Mutating a nanobody against a Sphingomonadaceae toxin

The target was a toxin from Sphingomonadaceae: MTPVELSEAADTDIEEILLYGIERFGVETAEAYVRGFDDCFDLISDHPAIGAVHETVRPPIHSLPHGSHRIYYDVLPDRIVVRRVLHKAMDVERWL

The starting nanobody, numbered sequentially along its chain: EVQLVESGGRLVRTGGSLRLSCAASGYDFKNIIMGWFRQAPGKEREVVAAIRSRNGSTWYADSVKGRFTISRDNAKNTVYLQMNSLKPEDTAVYYCARGVDYGGRRIRPRLFLYWGQGTQVTVSS

Structure prediction before any mutation:
């Protein structure tokens, strides 16, 4: 199992996703959605190379989808760093 | 449906000890974090301690490290805050809170969604 670390930006991304979800869909729905990221982090920890590689971003980065969002992460020799969690409609070149 | 009820706040002297309890009820999901927050008059609410249910790991604010201990009794669904070596600056309303643990390493107060009513702790000189 490769340890998964979240950047400050990724922590903030998930915080904003939860708060947006509470406003639009209510607390129970938002909680369930955000907890799905934990399952995704477990999957990435077990299978670091599972995410699609985005070669249009420099340097290239992995991503894994969850719902309406994508988890963008780097695979490092000793750990995985989740860099951002962005809505699928967002321009990755602008927001990464 | 999630309910948190704090108890144990009272007046104590400087140097004294006190244990707060938080009885939790309602649906319990796999990845929760429980926290103790406090708010002194005229100050912002701050997190003082937290415990993750998944692995029992704990976090403490620098101002309380070595003096406060958070713990959980899973059989009673109760979270405790043991407060030792109390100081006047520990005077506050203490709140129990429940949040989402998504695997982040930071305590994010905005992710604590359920709150108790608070219990007053007063530390006299």
């Amino acid at each position: 199992m490769t340890p998964v670390e979240l950047s400050e930006a990724a922590d903030t991304d998930i915080e904003e996703i939860l708060l947006y979800g509470i406003e639009r869909f209510g607390v129970e729905t938002a909680e369930a959605y955000v907890r799905g990221f934990d399952d995704c982090f477990d999957l990435i920890s077990d299978h670091p190379a599972i995410g699609a590689v985005h070669e249009t971003v420099r340097p290239p980065i992995h991503s894994l989808p969850h719902g309406s969002h994508r988890i963008y992460y780097d695979v490092l020799p000793d750990r995985i760093v989740v860099r951002r969690v962005l809505h699928k409609a967002m321009d990755v070149e602008r927001w990464l | 449906e999630v309910q948190l009820v704090e108890s144990g706040g009272r007046l104590v002297r400087t140097g004294g000890s006190l244990r707060l309890s938080c009885a939790a009820s309602g649906y319990d999901f796999k990845n929760i974090i429980m926290g103790w927050f406090r708010q002194a008059p005229g100050k912002e609410r701050e997190v003082v301690a937290a415990i993750r249910s998944r692995n029992g790991s704990t976090w403490y604010a620098d101002s309380v490290k070595g003096r406060f201990t958070i713990s959980r009794d899973n059989a009673k669904n109760t979270v405790y805050l043991q407060m030792n070596s109390l100081k006047p600056e520990d005077t506050a309303v203490y709140y129990c809170a429940r949040g989402v643990d998504y695997g982040g390493r930071r305590i994010r107060p905005r992710l604590f969604l359920y709150w108790g009513q608070g219990t007053q702790v007063t530390v006299s000189s």

All structures and binding outcomes here are predictions, with no experimental measurements behind them.

Round 1. Predicted affinity after F29E, in CDR1, stood above that of the starting design, and the variant became the current lead. Neither side chain held a steady contact with the toxin, so there was no direct explanation. The changes lay in CDR3, where R108 gained a salt bridge to toxin D11 as R106 lost its own, and Y102 added a hydrogen bond to the D11 backbone.

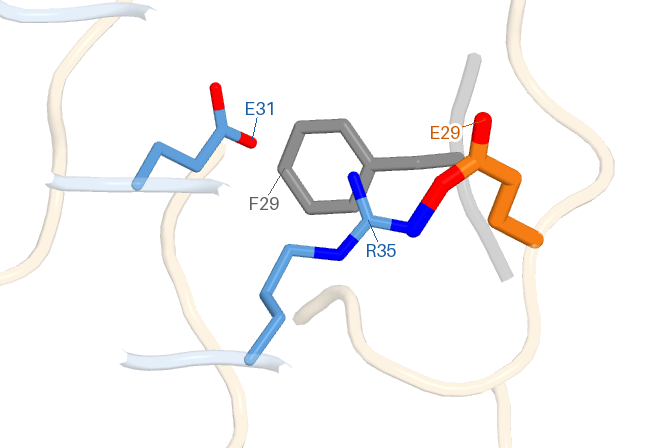
F29E with toxin E31 and R35; in the close-ups, the old side chain is gray, the new one orange and the toxin residues blue. Dashes in these pictures mark polar contacts in a single prediction; the text counts only contacts that most of the models share.

Round 2. Once N31G was in CDR1, computed affinity was essentially unchanged, and the lead stayed as it was. The asparagine had rested against toxin R35 and hydrogen-bonded to toxin D38, whereas glycine only grazed R35. Those contacts apparently contributed little overall.

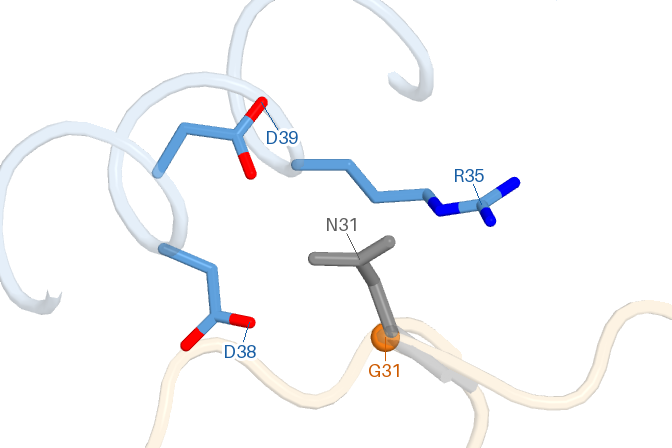
N31G with toxin R35, D38 and D39.

Round 3. With G104F in CDR3, modelled binding deteriorated sharply against the current lead, and the mutation was dropped. The glycine had only brushed toxin L6 and D11, yet the variant could not be placed reliably on the toxin. The loop may have needed glycine's small size or backbone freedom, though there were no dependable new contacts to judge by.

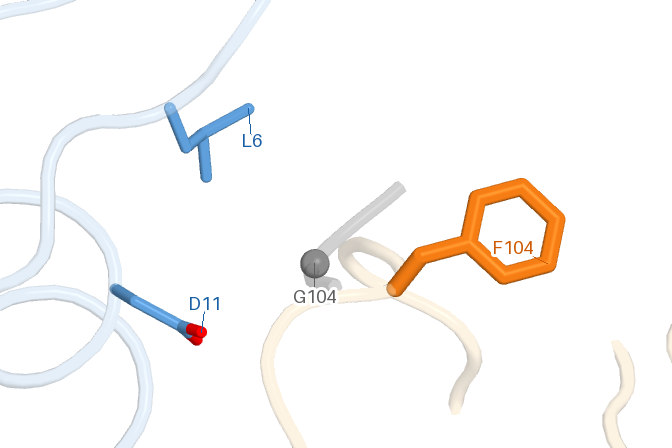
G104F, with the variant laid onto the earlier design's pose, beside toxin L6 and D11.

Round 4. In the R106P variant, the nanobody's predicted hold on the toxin was much weaker, so the arginine stayed. This CDR3 residue had formed a salt bridge with toxin E8, while proline found no lasting partner. Neighbouring R105 also lost its bridge to toxin E5. Removing a positive charge beside this acidic stretch probably hurt, and proline may have constrained the loop as well.

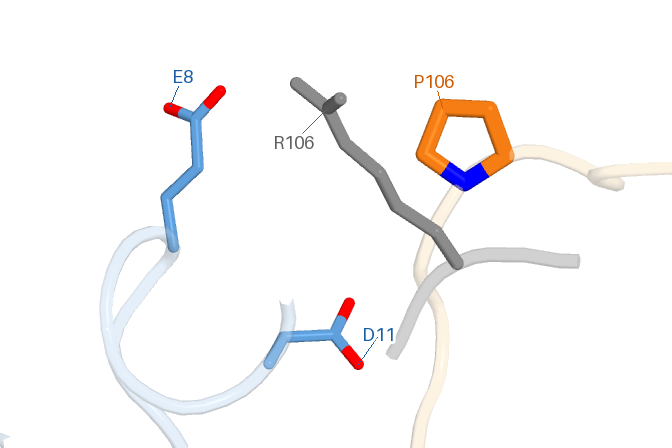
R106P with toxin E8 and D11.

Round 5. Expected affinity after N31R and R106P together fell below that of the current lead, and neither was kept. Proline again gave up the bridge to toxin E8, but the new CDR1 arginine lay along toxin R35 and formed salt bridges with toxin D38, D39 and D42. The setback was smaller than with R106P alone, suggesting that these charge pairs offered partial compensation.

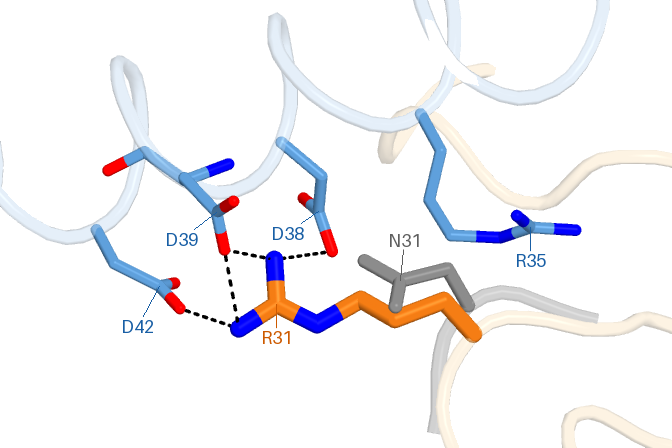
N31R with toxin R35, D38, D39 and D42.

Round 6. Once N31Y and Y102Q were in the sequence, predicted affinity was far lower, and the pair was discarded. No trustworthy binding arrangement emerged. In the lead, Y102 of CDR3 had nestled among toxin L6, D11, I14 and V34 and hydrogen-bonded to D11. Glutamine would replace that aromatic surface poorly, making it the likelier culprit, but the two mutations were not separated.

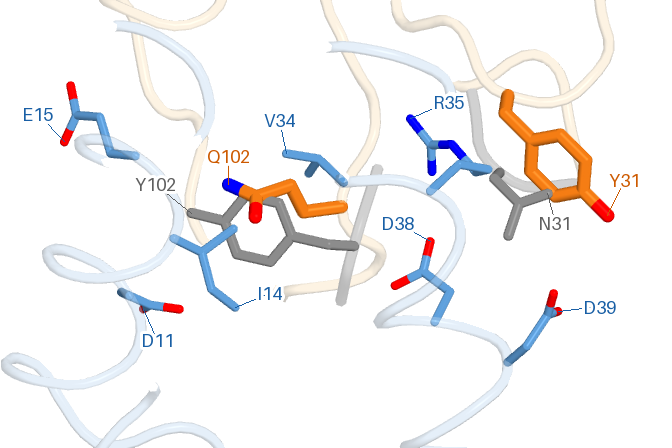
Y102Q and N31Y with toxin D11, I14, E15, V34, R35, D38 and D39.

Round 7. With N31F and Y114W, computed binding deteriorated greatly, and the current lead was retained. Phenylalanine lay against toxin R35 and D38 but lacked the asparagine's hydrogen bond to D38. At the end of CDR3, tryptophan preserved the contacts with toxin V27 and E31 but lost the tyrosine's hydrogen bond to E31. Since glycine had been tolerated at nanobody position 31, the bond to E31 seemed the more meaningful loss, although the bulk of either new ring could have contributed.

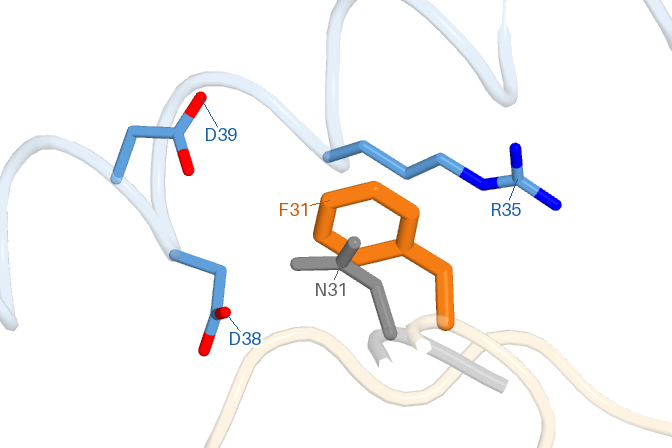
N31F with toxin R35, D38 and D39.

Round 8. In the R54K variant, the modelled hold on the toxin was much stronger, and this CDR2 mutation joined F29E in the current lead. Arginine had bridged only to toxin D38 in the previous lead; lysine settled against D38 and paired with both it and toxin D42. Nanobody Y102 also gained a backbone-to-backbone hydrogen bond with D38, and V100 reached toxin L18. As the charge was unchanged, the more compact lysine presumably fitted these carboxylates, a helical turn apart, more comfortably.

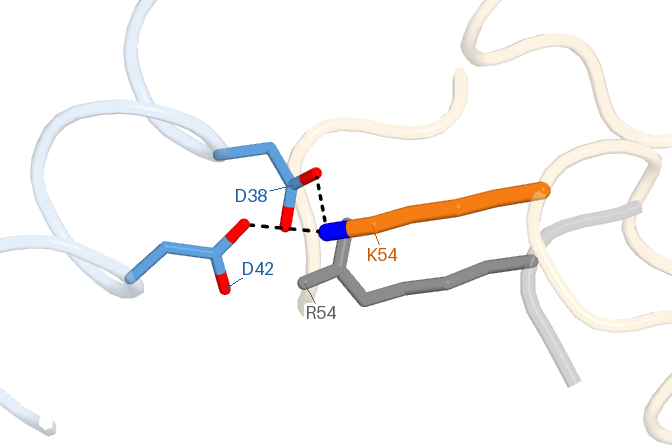
R54K with toxin D38 and D42.

Round 9. Predicted affinity after K30I and I32Y, both in CDR1, rose above that of the current lead, and both were carried forward. Isoleucine at position 30 leaned on toxin R35, replacing a backbone hydrogen bond, while position 32 went from skimming R35 to having no steady contact. Nanobody R52 gained a salt bridge to toxin D38, although D101 also came near that like charge. Either mutation, or the rearrangement they caused together, could have supplied the benefit.

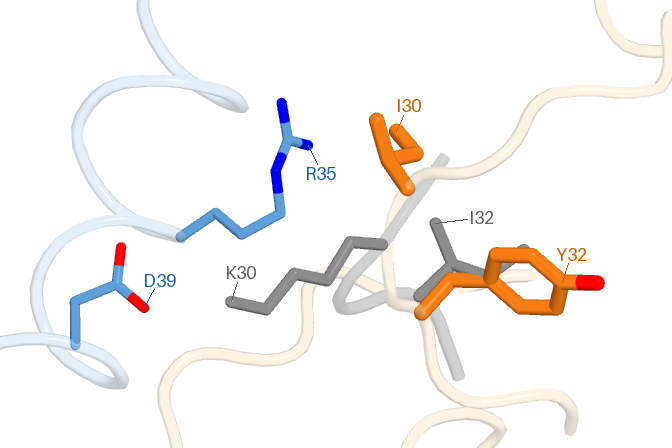
K30I and I32Y with toxin R35 and D39.

Round 10. Once R110Y was in CDR3, expected affinity was much lower, and the mutation was rejected. Arginine had lain against toxin E15 and formed a salt bridge with it. Tyrosine spread across toxin E15, L18 and L19 but could not supply the charge, and nanobody R52 lost its bridge to toxin D38. Broader nonpolar contact was apparently a poor trade for an ion pair on this acidic helix.

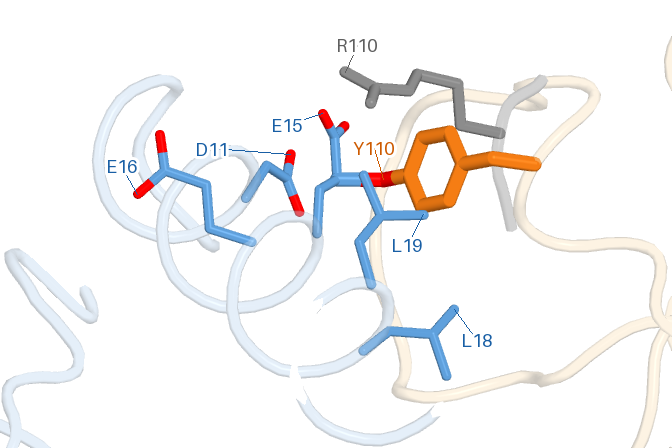
R110Y with toxin D11, E15, E16, L18 and L19.

Round 11. With Y102F, modelled binding fell steeply against the current lead, which kept its tyrosine. The phenylalanine ring still sat among toxin L6, D11, I14 and V34, but the hydrogen bond to D11 disappeared, as did the backbone bond to toxin D38. Nanobody R106 also let go of the toxin L6 backbone. Only a hydroxyl had been removed, which suggested that its bond to D11 helped position the surrounding loop.

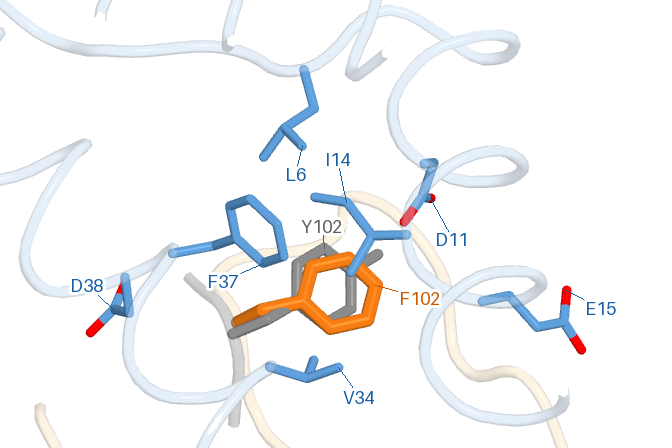
Y102F with toxin L6, D11, I14, E15, V34, F37 and D38.

Round 12. In the variant carrying Y102E and G104I, the predicted hold was far weaker, and both mutations were dropped. The nanobody had no convincing placement on the toxin. Glutamate would remove the ring from a largely hydrophobic site and bring a negative charge near toxin D11, while isoleucine would restrict a flexible point in CDR3. Both were plausible causes, and their shares could not be distinguished.

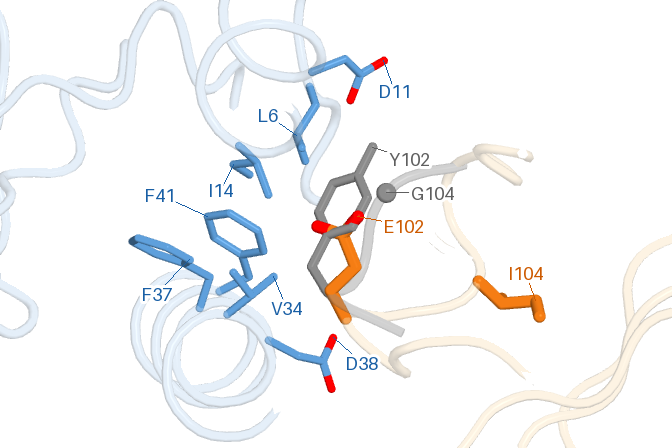
Y102E and G104I with toxin L6, D11, I14, V34, F37, D38 and F41.

Round 13. Computed affinity after G104F, now tried on the updated sequence, stood below that of the current lead, so glycine remained. The penalty was milder than in round 3, and this time the complex could be interpreted. Phenylalanine made no persistent contact where glycine had grazed toxin L6 and D11. Nanobody R105 picked up contacts with toxin V4 and L6, but Y102 no longer rested against D11, consistent with an indirect cost through loop shape.

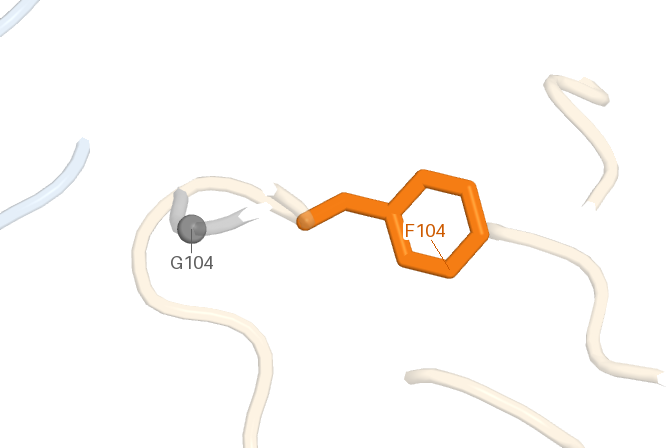
G104F, with the old binder laid onto the new pose and no toxin residue close enough to be drawn.

Round 14. Once N31R alone was added to the current lead, predicted affinity was about the same, and the mutation was not adopted. The asparagine by now only skimmed toxin R35. Arginine made a backbone hydrogen bond to R35 and a salt bridge to toxin D39, but it put a positive charge beside R35, and nanobody I30 lost its contact there. The gains and costs may simply have cancelled.

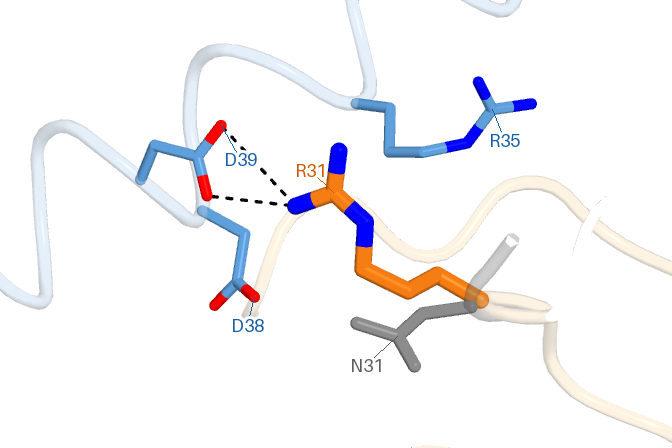
N31R with toxin R35, D38 and D39.

Round 15. With I30Q in CDR1, modelled binding held steady, and the current lead was unchanged. Glutamine maintained the contact with toxin R35 and added a hydrogen bond to it, as did the backbone of nanobody N31. Such bonds may gain little when they merely replace bonds to water.

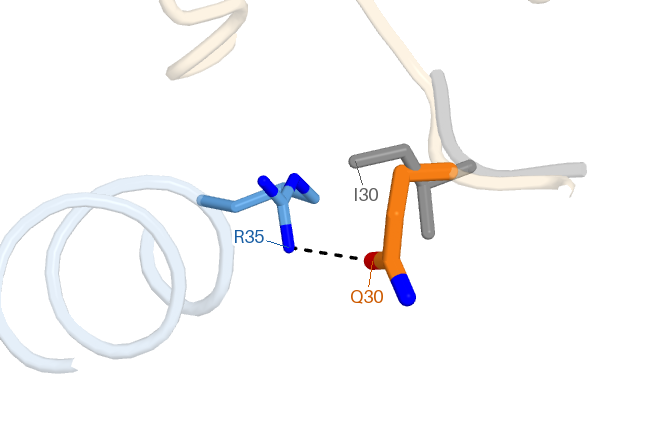
I30Q with toxin R35.

Round 16. In the G103T variant, the expected hold on the toxin was much weaker, and the mutation was discarded. This CDR3 glycine had lightly touched toxin L6, D38 and F41. Threonine hydrogen-bonded to D38 and pressed against F41, but nanobody R52 lost its bridge to D38, and Y102 traded packing against toxin D11 for contacts with D38 and F41. The branched side chain probably made its new contacts at the expense of a better loop position.

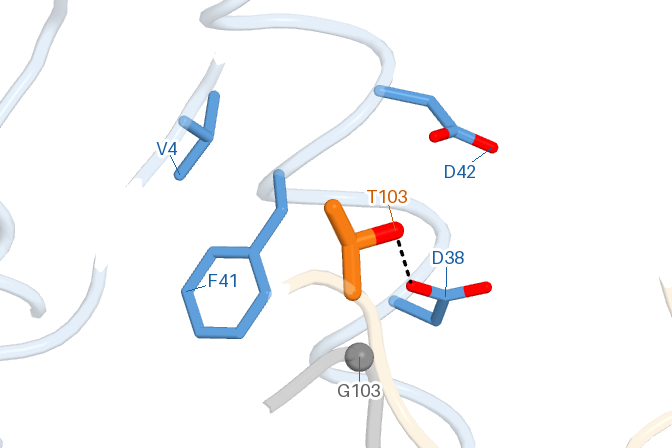
G103T with toxin V4, D38, F41 and D42.

The best design overall came from round 9 and carried F29E, K30I, I32Y and R54K. It was predicted to bind far better than the starting nanobody, with a confidently modelled interface.

Its sequence was: EVQLVESGGRLVRTGGSLRLSCAASGYDEINYIMGWFRQAPGKEREVVAAIRSKNGSTWYADSVKGRFTISRDNAKNTVYLQMNSLKPEDTAVYYCARGVDYGGRRIRPRLFLYWGQGTQVTVSS

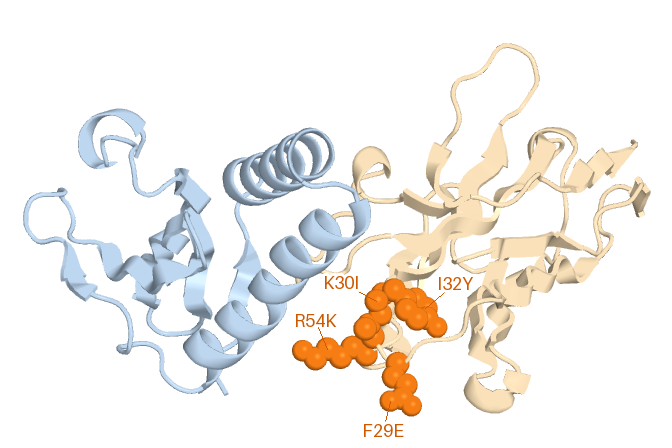
The whole final complex, with the toxin pale blue, the nanobody pale orange and the side chains that differ from the start as orange spheres.

Taken together, the predictions favored a nanobody that met the toxin's acidic helices with positive charges around a tyrosine anchor. Position 102 called for both a ring against toxin L6, I14 and V34 and a hydroxyl for toxin D11. Arginines at 106, 108 and 110 followed the stretch containing toxin E8, D11 and E15, while lysine was preferred to arginine at 54, opposite toxin D38 and D42. Nanobody V100, L111 and L113 supplied nonpolar contact around toxin L18, R52 paired with toxin D38, and R98 and Y114 engaged toxin E31. These supporting residues, like R108, were never mutated individually, so their importance was inferred mainly from the structure.

The predictions also favored keeping glycine at nanobody positions 103 and 104, whereas positions 30 and 31, near toxin R35, accepted some variety. The changes to avoid were removing the Y102 hydroxyl, adding bulk at those glycines, and replacing R106 with proline or R110 with tyrosine; Y114W remained suspect, having been tried only in a pair. Extra contacts brought no predicted benefit when they came at the expense of the tyrosine's seating or the key salt bridges around it.